# Fitting a minibinder to an ArsR family regulator

How can one small protein cover exposed aromatic rings while also accommodating the charged side chains and backbone groups around them? Burying the rings is favourable, but polar groups that lose their water need new partners. This is the problem posed by a site on an ArsR family transcriptional regulator from Methanomicrobiales.

Target sequence: MDCERIVCLPPSARAVFSLLGDGSPRTFKDMTREADIAPRTVRYALKRLKESDLIVEKFNFRDARQVIYQRKDAARIDEERTAAV

Starting binder, 92 residues: GGGGSGDDGDLSKMPPKQLRYFAEFSLELIEFVEKAKDKKKRKAKLTKILARNFKTVRKNIKKNASPKMKDRLLKRADRLQKMFFARLAKIS

Predicted complex (target, then binder):
């Protein structure tokens, strides 16, 4: 199921998903800066990944203005989020 | 929605979504503290974090929510804060 979703994604969405591959949470700004990917392309990729239920959007307790993006399967085991408490 | 490039992920511009995400992940943190061994220290820290972030979320609702939704979202934030802080108070 997940393998089929990933294979059917456009190249840009697969590239963004790879940035999230270690399970670490990232902001939109992190991804545009780290990946050398145009902001428009990252925005489209994130939309596709959300529609495919592969990532989650999280509240950023350090900056309420920014959304944190993370792989859905990794979000359940995010010990760094709980360590901030 | 809004079509600004580089502003994708600006949660302050989406108050219903911001409140929903804040509540969901706040509850996860409360559950974590309920299971932790050093509850007293973590409870105090989480209480301060939640109080600060409820203020920020309310401020953003007042600034950015549509007039039709503003009152409803503020009432929801009030109910959530009461519920979360009552639950925190029960942690011993």
């Amino acid at each position: 199921m997940d393998c089929e979703r990933i294979v059917c994604l456009p190249p840009s969405a697969r590239a963004v998903f790879s940035l999230l591959g270690d399970g670490s949470p990232r902001t939109f700004k992190d991804m545009t800066r780290e990946a050398d990917i145009a902001p428009r392309t990252v925005r489209y990729a994130l939309k596709r990944l959300k529609e495919s239920d592969l990532i989650v959007e999280k509240f950023n307790f350090r900056d309420a203005r920014q959304v944190i993006y993370q792989r859905k399967d990794a979000a359940r085991i995010d010990e760094e989020r709980t360590a901030a408490v | 929605g809004g079509g600004g490039s580089g502003d994708d992920g600006d949660l302050s511009k989406m108050p219903p979504k911001q409140l929903r995400y804040f509540a969901e992940f706040s509850l996860e943190l409360i559950e974590f503290v309920e299971k932790a061994k050093d509850k007293k220290k973590r409870k105090a820290k989480l209480t301060k974090i939640l109080a600060r972030n409820f203020k920020t979320v309310r401020k953003n609702i007042k600034k950015n929510a549509s007039p039709k939704m503003k009152d409803r979202l503020l009432k929801r934030a009030d109910r959530l804060q009461k519920m979360f802080f009552a639950r925190l108070a029960k942690i011993s």

Every structure and binding outcome here is predicted by computation rather than measured.

The binder's first two helices meet target Phe59 and Phe61 and the target's tail, which ends at Val85. Its N-terminal loop runs past target Phe28, Arg43, Arg65 and Val67. Each step edits the working design, the best so far. Residues belong to the binder unless marked as the target's.

## Step 1: Gly9→Ala/Arg42→Phe

Does Gly9→Ala/Arg42→Phe impair predicted binding?

Result: Yes, severely. In the working design, loop residue Gly9 forms a backbone hydrogen bond with target Val67, and Arg42 in helix 2 bonds to the backbone of target Val85. The variant cannot be placed reliably. Alanine restricts the loop and phenylalanine cannot donate arginine's bond, so either may be responsible. Neither is kept.

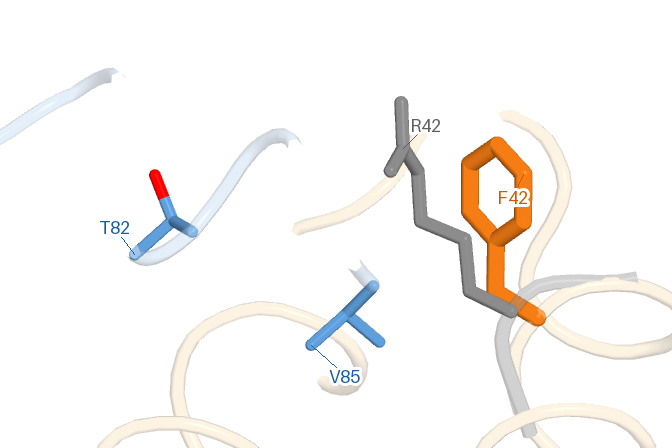
Arg42→Phe overlaid on the earlier pose, with the old side chain gray, the new one orange, and target Thr82 and Val85 blue. The close-ups each come from a single predicted structure, whose polar contacts are dashed; only those that persist from model to model count as bonds in the text.

## Step 2: Asp8→Thr/Ile49→Leu

Is Asp8→Thr/Ile49→Leu expected to strengthen, weaken or preserve binding?

Result: It weakens binding greatly, by this estimate. Loop residue Asp8 lies against target Phe28 and forms a salt bridge with target Arg43, while Ile49 in helix 2 meets target Phe61. No dependable complex emerges to separate the two effects, and both edits are dropped.

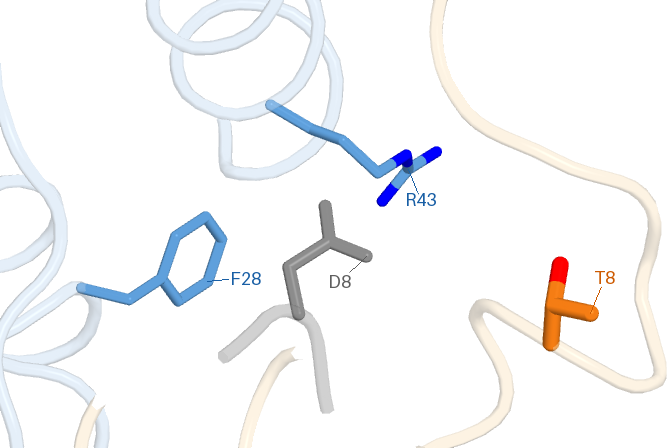
Asp8→Thr on the earlier pose, beside target Phe28 and Arg43.

## Step 3: Phe22→Asp/Ser26→Asn

Is Phe22→Asp/Ser26→Asn a favourable change for predicted binding?

Result: No, strongly unfavourable. Phe22 in helix 1 rests against target Phe59 and Phe61, whereas Ser26 only grazes the latter. A carboxylate facing these rings plausibly explains why the variant finds no settled position, though Asn26 may contribute. The working design stands.

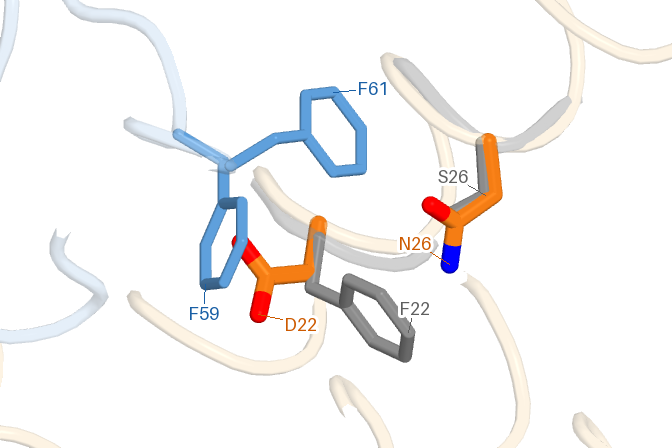
Phe22→Asp/Ser26→Asn on the earlier pose, with target Phe59 and Phe61.

## Step 4: Asp8→Trp

After Asp8→Trp, is the binder predicted to attach better?

Result: No, far less well. This edit alone, which removes the partner of target Arg43, leaves the binder's placement uncertain. A large indole may be hard to accommodate here, so the lost charge need not be the cause. Asp8 stays.

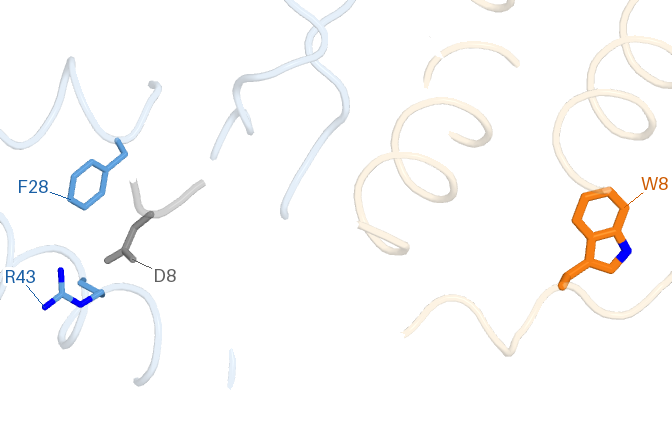
Asp8→Trp on the earlier pose, near target Phe28 and Arg43.

## Step 5: Arg42→Ile/Lys45→Ile

Does modelled binding get worse or better with Arg42→Ile/Lys45→Ile?

Result: Much worse, most likely. Arg42 and Lys45 reach from helix 2 to the backbone of target Val85 and Ala84, respectively. Isoleucine has neither their length nor their hydrogen-bond donors, which may be why no convincing complex appears. The pair is discarded.

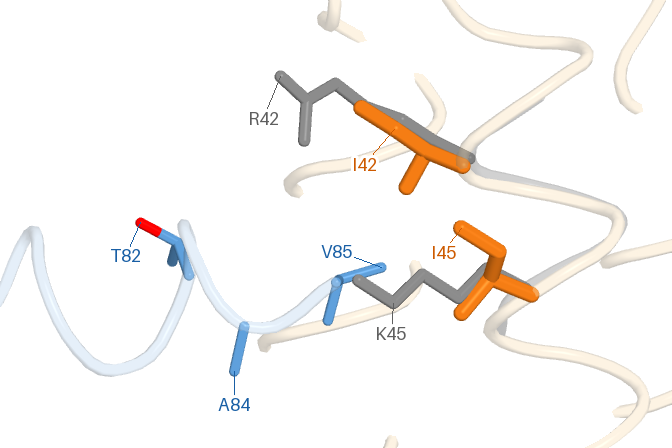
Arg42→Ile/Lys45→Ile on the earlier pose, with target Thr82, Ala84 and Val85.

## Step 6: Arg42→Tyr/Arg52→Met

Is predicted binding lower or higher after Arg42→Tyr/Arg52→Met?

Result: Far lower. Arg42 holds target Val85, while Arg52, also in helix 2, merely brushes target Phe61. The variant has no trustworthy placement and is dropped. Suspicion falls on replacing Arg42 again, although no variant isolates that change.

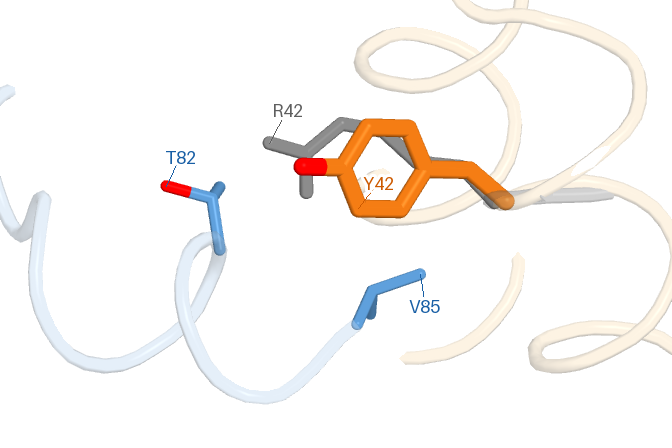
Arg42→Tyr on the earlier pose, beside target Thr82 and Val85.

## Step 7: Tyr21→Leu

Does Tyr21→Leu impair predicted binding?

Result: No, it improves it. Tyr21 in helix 1 lies against target Glu57 and Phe59 and hydrogen-bonds to the glutamate. Leucine keeps the packing without that bond, and Lys45 also loses its bond to target Ala84. A smaller nonpolar side chain apparently fits well enough to outweigh these losses. Leu21 enters the working design.

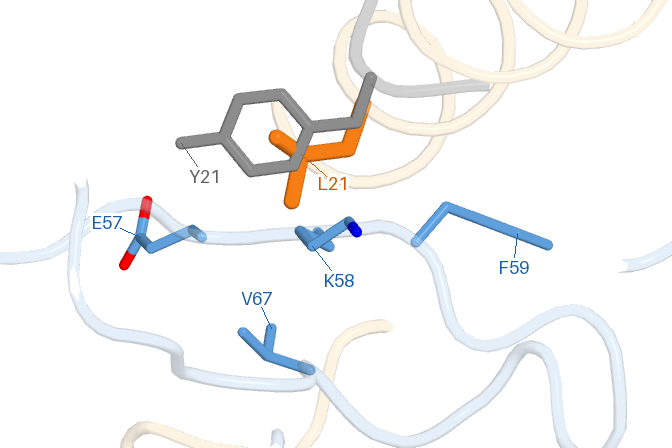
Tyr21→Leu among target Glu57, Lys58, Phe59 and Val67.

## Step 8: Leu21→Tyr/Leu50→Met

Is Leu21→Tyr/Leu50→Met expected to strengthen, weaken or preserve binding?

Result: It weakens binding sharply, by this estimate. The less favoured tyrosine returns to the position facing target Glu57 and Phe59. Yet the starting binder docks with tyrosine and this variant does not do so reliably, so replacing Leu50, a helix 2 residue at the fringe of target Phe61, probably adds harm. Both leucines stay.

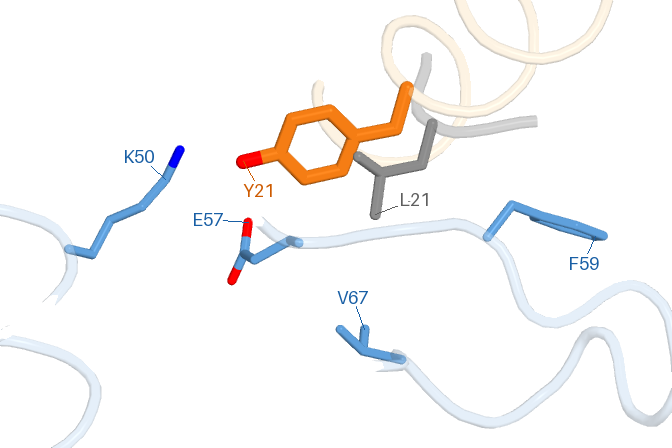
Leu21→Tyr on the earlier pose, with target Lys50, Glu57, Phe59 and Val67.

## Step 9: Gly9→Trp/Phe25→Leu

Is Gly9→Trp/Phe25→Leu favourable for predicted binding?

Result: No, highly unfavourable. Gly9 pairs with the backbone of target Val67, and Phe25 in helix 1 spans target Glu57, Lys58, Phe59 and Phe61. Tryptophan may distort the loop, but the complex is too uncertain to assign blame. Neither edit survives.

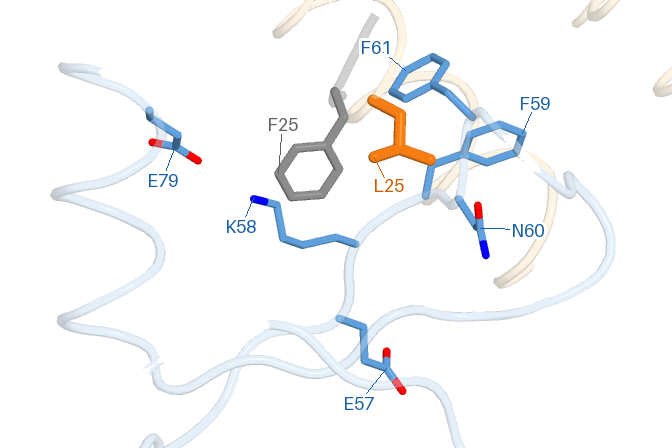
Phe25→Leu on the earlier pose, facing target Glu57, Lys58, Phe59 and Phe61.

## Step 10: Ser26→Gly/Ile49→Glu

After Ser26→Gly/Ile49→Glu, is the binder predicted to attach better?

Result: No, about as before. Position 26 stays marginal to target Phe61, and Glu49 only skims the ring that isoleucine covers. Leu29 and Arg42 also lose their packing against target Val85. The contacts do not explain why this costs so little. The working design is unchanged.

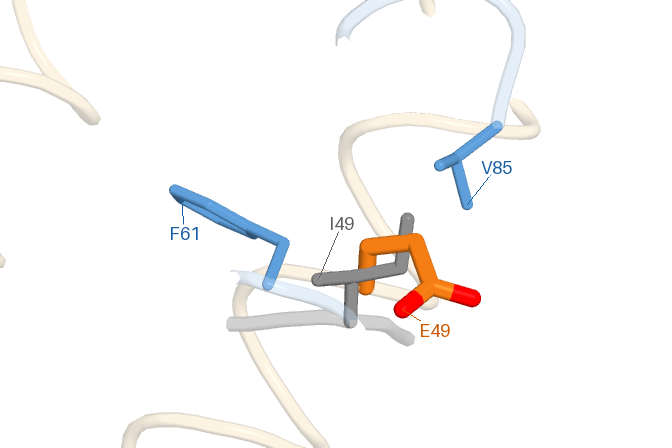
Ile49→Glu beside target Phe61 and Val85.

## Step 11: Glu28→Lys/Asn53→Val

Does modelled binding get worse or better with Glu28→Lys/Asn53→Val?

Result: Far worse, most likely. Glu28 in helix 1 sits near the like charge of target Glu79, and Asn53 touches target Phe59. Although lysine should relieve that repulsion, no secure placement remains. It may meet other positive charges, or β-branched valine may suit helix 2 poorly. Both are rejected.

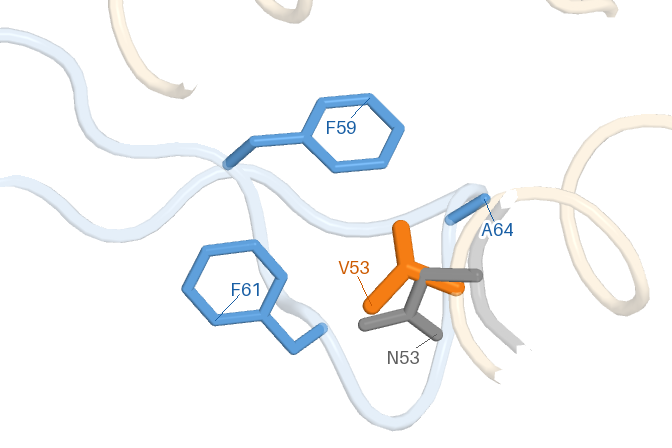
Asn53→Val with target Phe59, Phe61 and Ala64.

## Step 12: Gly9→Tyr/Lys45→Arg

Is predicted binding lower or higher after Gly9→Tyr/Lys45→Arg?

Result: Much lower. Gly9 bonds to target Val67 and Lys45 leans on target Val85, but the variant's contacts cannot be read with confidence. Arginine preserves the charge, making a ring in place of glycine the likelier problem. The pair is set aside.

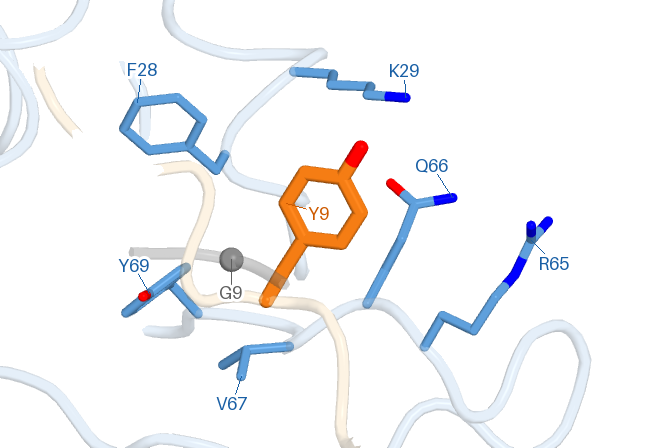
Gly9→Tyr on the earlier pose, near target Phe28, Arg65, Val67 and Tyr69.

## Step 13: Asp10→Asn/Phe22→Arg

Does Asp10→Asn/Phe22→Arg impair predicted binding?

Result: Yes, heavily. Loop residue Asp10 scarcely reaches target Arg65, whereas Phe22 covers target Phe59 and Phe61. The variant lacks a clear binding mode and is dropped. Together with step 3, this suggests that position 22 tolerates neither charge, though each test includes another edit.

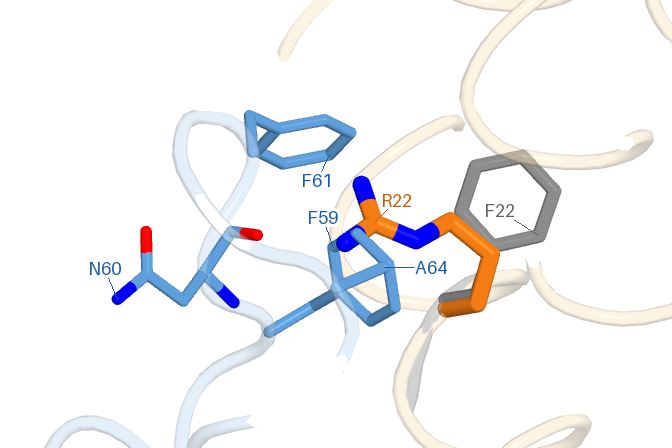
Phe22→Arg on the earlier pose, with target Phe59, Phe61 and Ala64.

## Step 14: Asp8→Trp

With Leu21 in place, is Asp8→Trp expected to strengthen, weaken or preserve binding?

Result: It weakens binding greatly, by this estimate. Asp8 now touches target Phe28 and Arg43 without a salt bridge, yet tryptophan again leaves the complex in doubt. That points toward bulk as the difficulty. The edit is not kept.

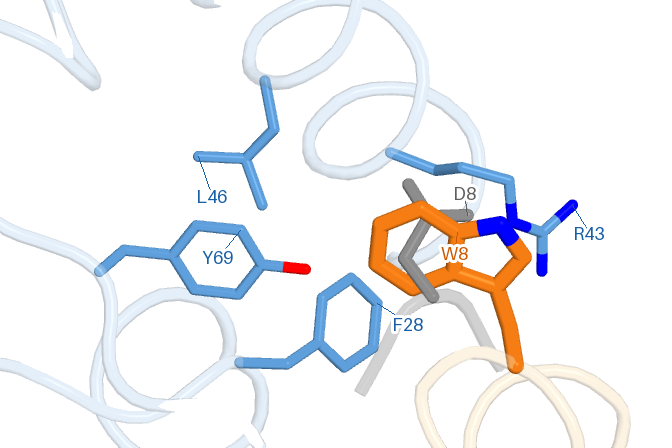
Asp8→Trp among target Phe28, Arg43, Leu46 and Tyr69.

## Step 15: Gln18→Leu/Ile49→Val

Is Gln18→Leu/Ile49→Val favourable for predicted binding?

Result: No, very unfavourable. Gln18 in helix 1 hydrogen-bonds to the backbone of target Ala64, which leucine's side chain cannot do. Since position 49, beside target Phe61, accepts glutamate in step 10, losing glutamine more plausibly explains the unreliable docking. Both edits are discarded.

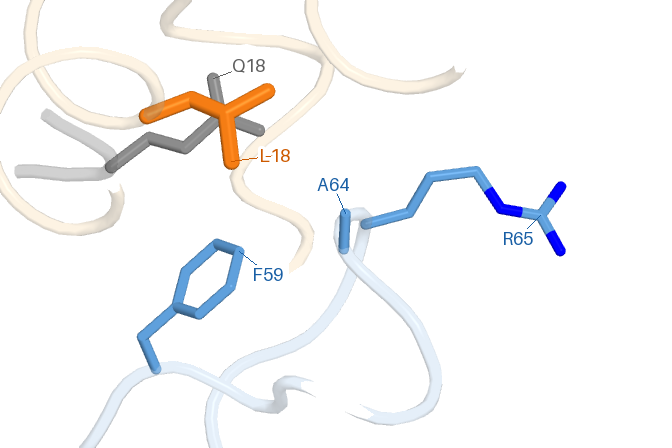
Gln18→Leu beside target Phe59, Ala64 and Arg65.

## Step 16: Asp8→Gly/Phe25→Asn

After Asp8→Gly/Phe25→Asn, is the binder predicted to attach better?

Result: Yes, it attaches better in the model. Asn25 gives up phenylalanine's contact with target Glu57 but still meets target Lys58, Phe59 and Phe61, and it adds a hydrogen bond to the backbone of target Phe59. Gly8 only brushes target Phe28 and Tyr69.

Elsewhere, Asp7 gains a hydrogen bond to target Tyr69, Asp10 settles against target Arg65, and Glu28 forms a salt bridge with target Lys58. Gly9 loses its bond to target Val67, and Arg42 releases target Val85. Smaller side chains may let the interface resettle, but neither edit can be credited alone. Both join the working design.

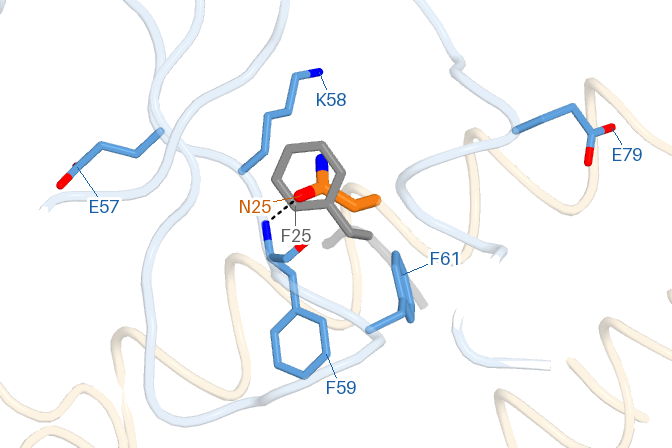
Phe25→Asn with target Glu57, Lys58, Phe59 and Phe61.

## Step 17: Asp10→Leu/Asn25→Glu

Does modelled binding get worse or better with Asp10→Leu/Asn25→Glu?

Result: Much worse, most likely. Leucine removes a negative charge beside target Arg65, and glutamate puts a charge that cannot donate a hydrogen bond beside the backbone of target Phe59. Either could account for the lack of a credible complex. Asp10 and Asn25 stay.

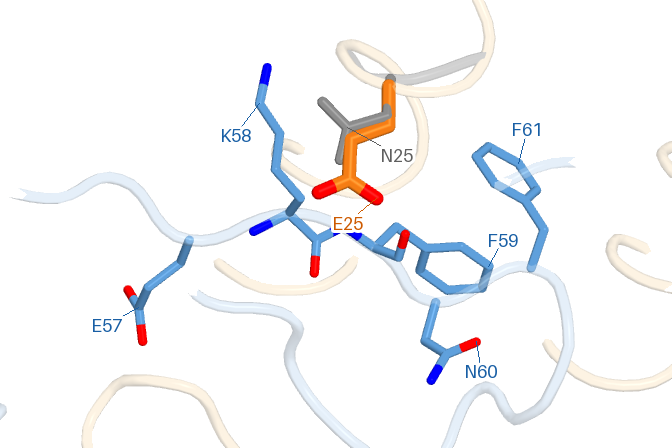
Asn25→Glu on the earlier pose, near target Glu57, Lys58, Phe59 and Phe61.

## Step 18: Gly1→Asp/Ile49→His

Is predicted binding lower or higher after Gly1→Asp/Ile49→His?

Result: Neither; essentially the same. Gly1 has no lasting partner, and Asp1 only skirts target Arg40, Thr41 and Tyr44. His49 trades isoleucine's contacts with target Phe61 and Val85 for target Ala84, again suggesting a tolerant position. Neither edit is adopted.

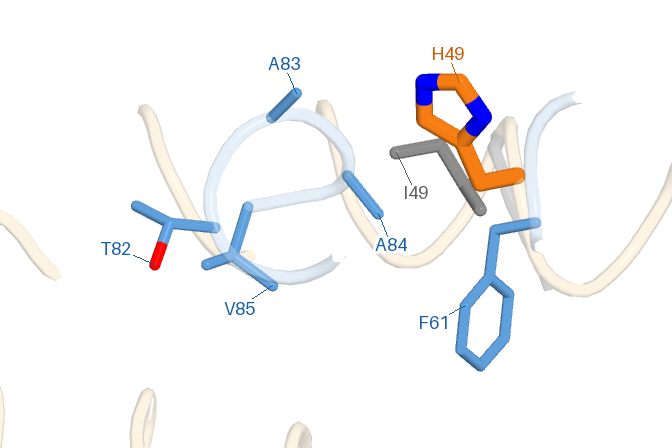
Ile49→His with target Phe61, Ala84 and Val85.

## Step 19: Asn25→Ser/Lys45→Arg

Does Asn25→Ser/Lys45→Arg impair predicted binding?

Result: No, it improves it. Ser25 keeps the backbone bond to target Phe59 and the packing against target Phe59 and Phe61, while leaving target Lys58. Arg45, like lysine, rests on target Val85. Leu21 now reaches target Val67, Glu28 lies against target Lys58, and Arg42 regains its bond to target Val85. Serine may permit a closer fit, though arginine's share is unknown. Both edits are carried forward.

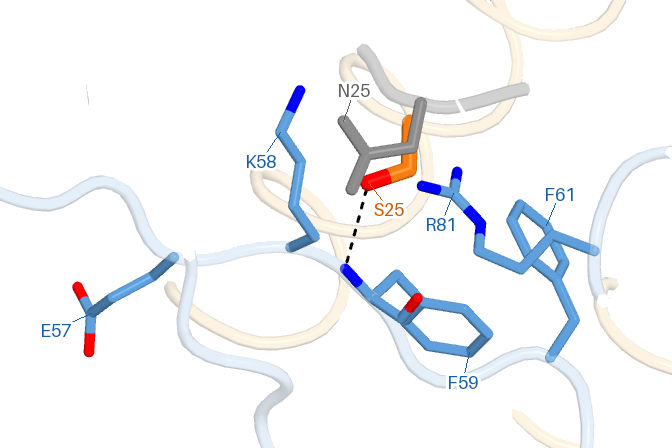
Asn25→Ser among target Glu57, Lys58, Phe59, Phe61 and Arg81.

## What this target wants from a binder

The best design carries Asp8→Gly/Tyr21→Leu/Phe25→Ser/Lys45→Arg. It is predicted to bind far better than the start, with a confidently modelled interface.

Final sequence: GGGGSGDGGDLSKMPPKQLRLFAESSLELIEFVEKAKDKKKRKARLTKILARNFKTVRKNIKKNASPKMKDRLLKRADRLQKMFFARLAKIS

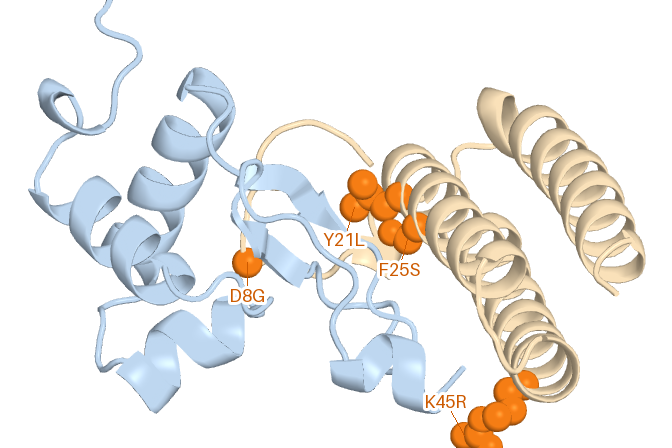
The final complex, with the target pale blue, the binder pale orange, and side chains that differ from the start as orange spheres.

The predictions favour a nonpolar cover for target Phe59 and Phe61, supplied by Leu21 and Phe22 with Leu29, Ile49 and Val57. Leucine outperforms tyrosine at 21, the only gain traced to a single edit, while position 49 appears forgiving. Within this cover, they favour neutral polar side chains that bond to the target's backbone: Gln18 to target Ala64, a small Ser25 to target Phe59, and Asn53 to target Phe61.

Complementary charges line the rim, where Asp7 pairs with target Lys50, Lys17 with target Glu57, and Glu28 with target Lys58. Long basic side chains at 42 and 45 meet the target's tail, and the backbone of Leu11 ties the binder's loop to target Arg65.

The clearest thing to avoid is tryptophan at 8. On the weaker evidence of paired edits, the predictions also disfavour a charge at 22, glutamate at 25, and replacing Gly9, Gln18 or Arg42.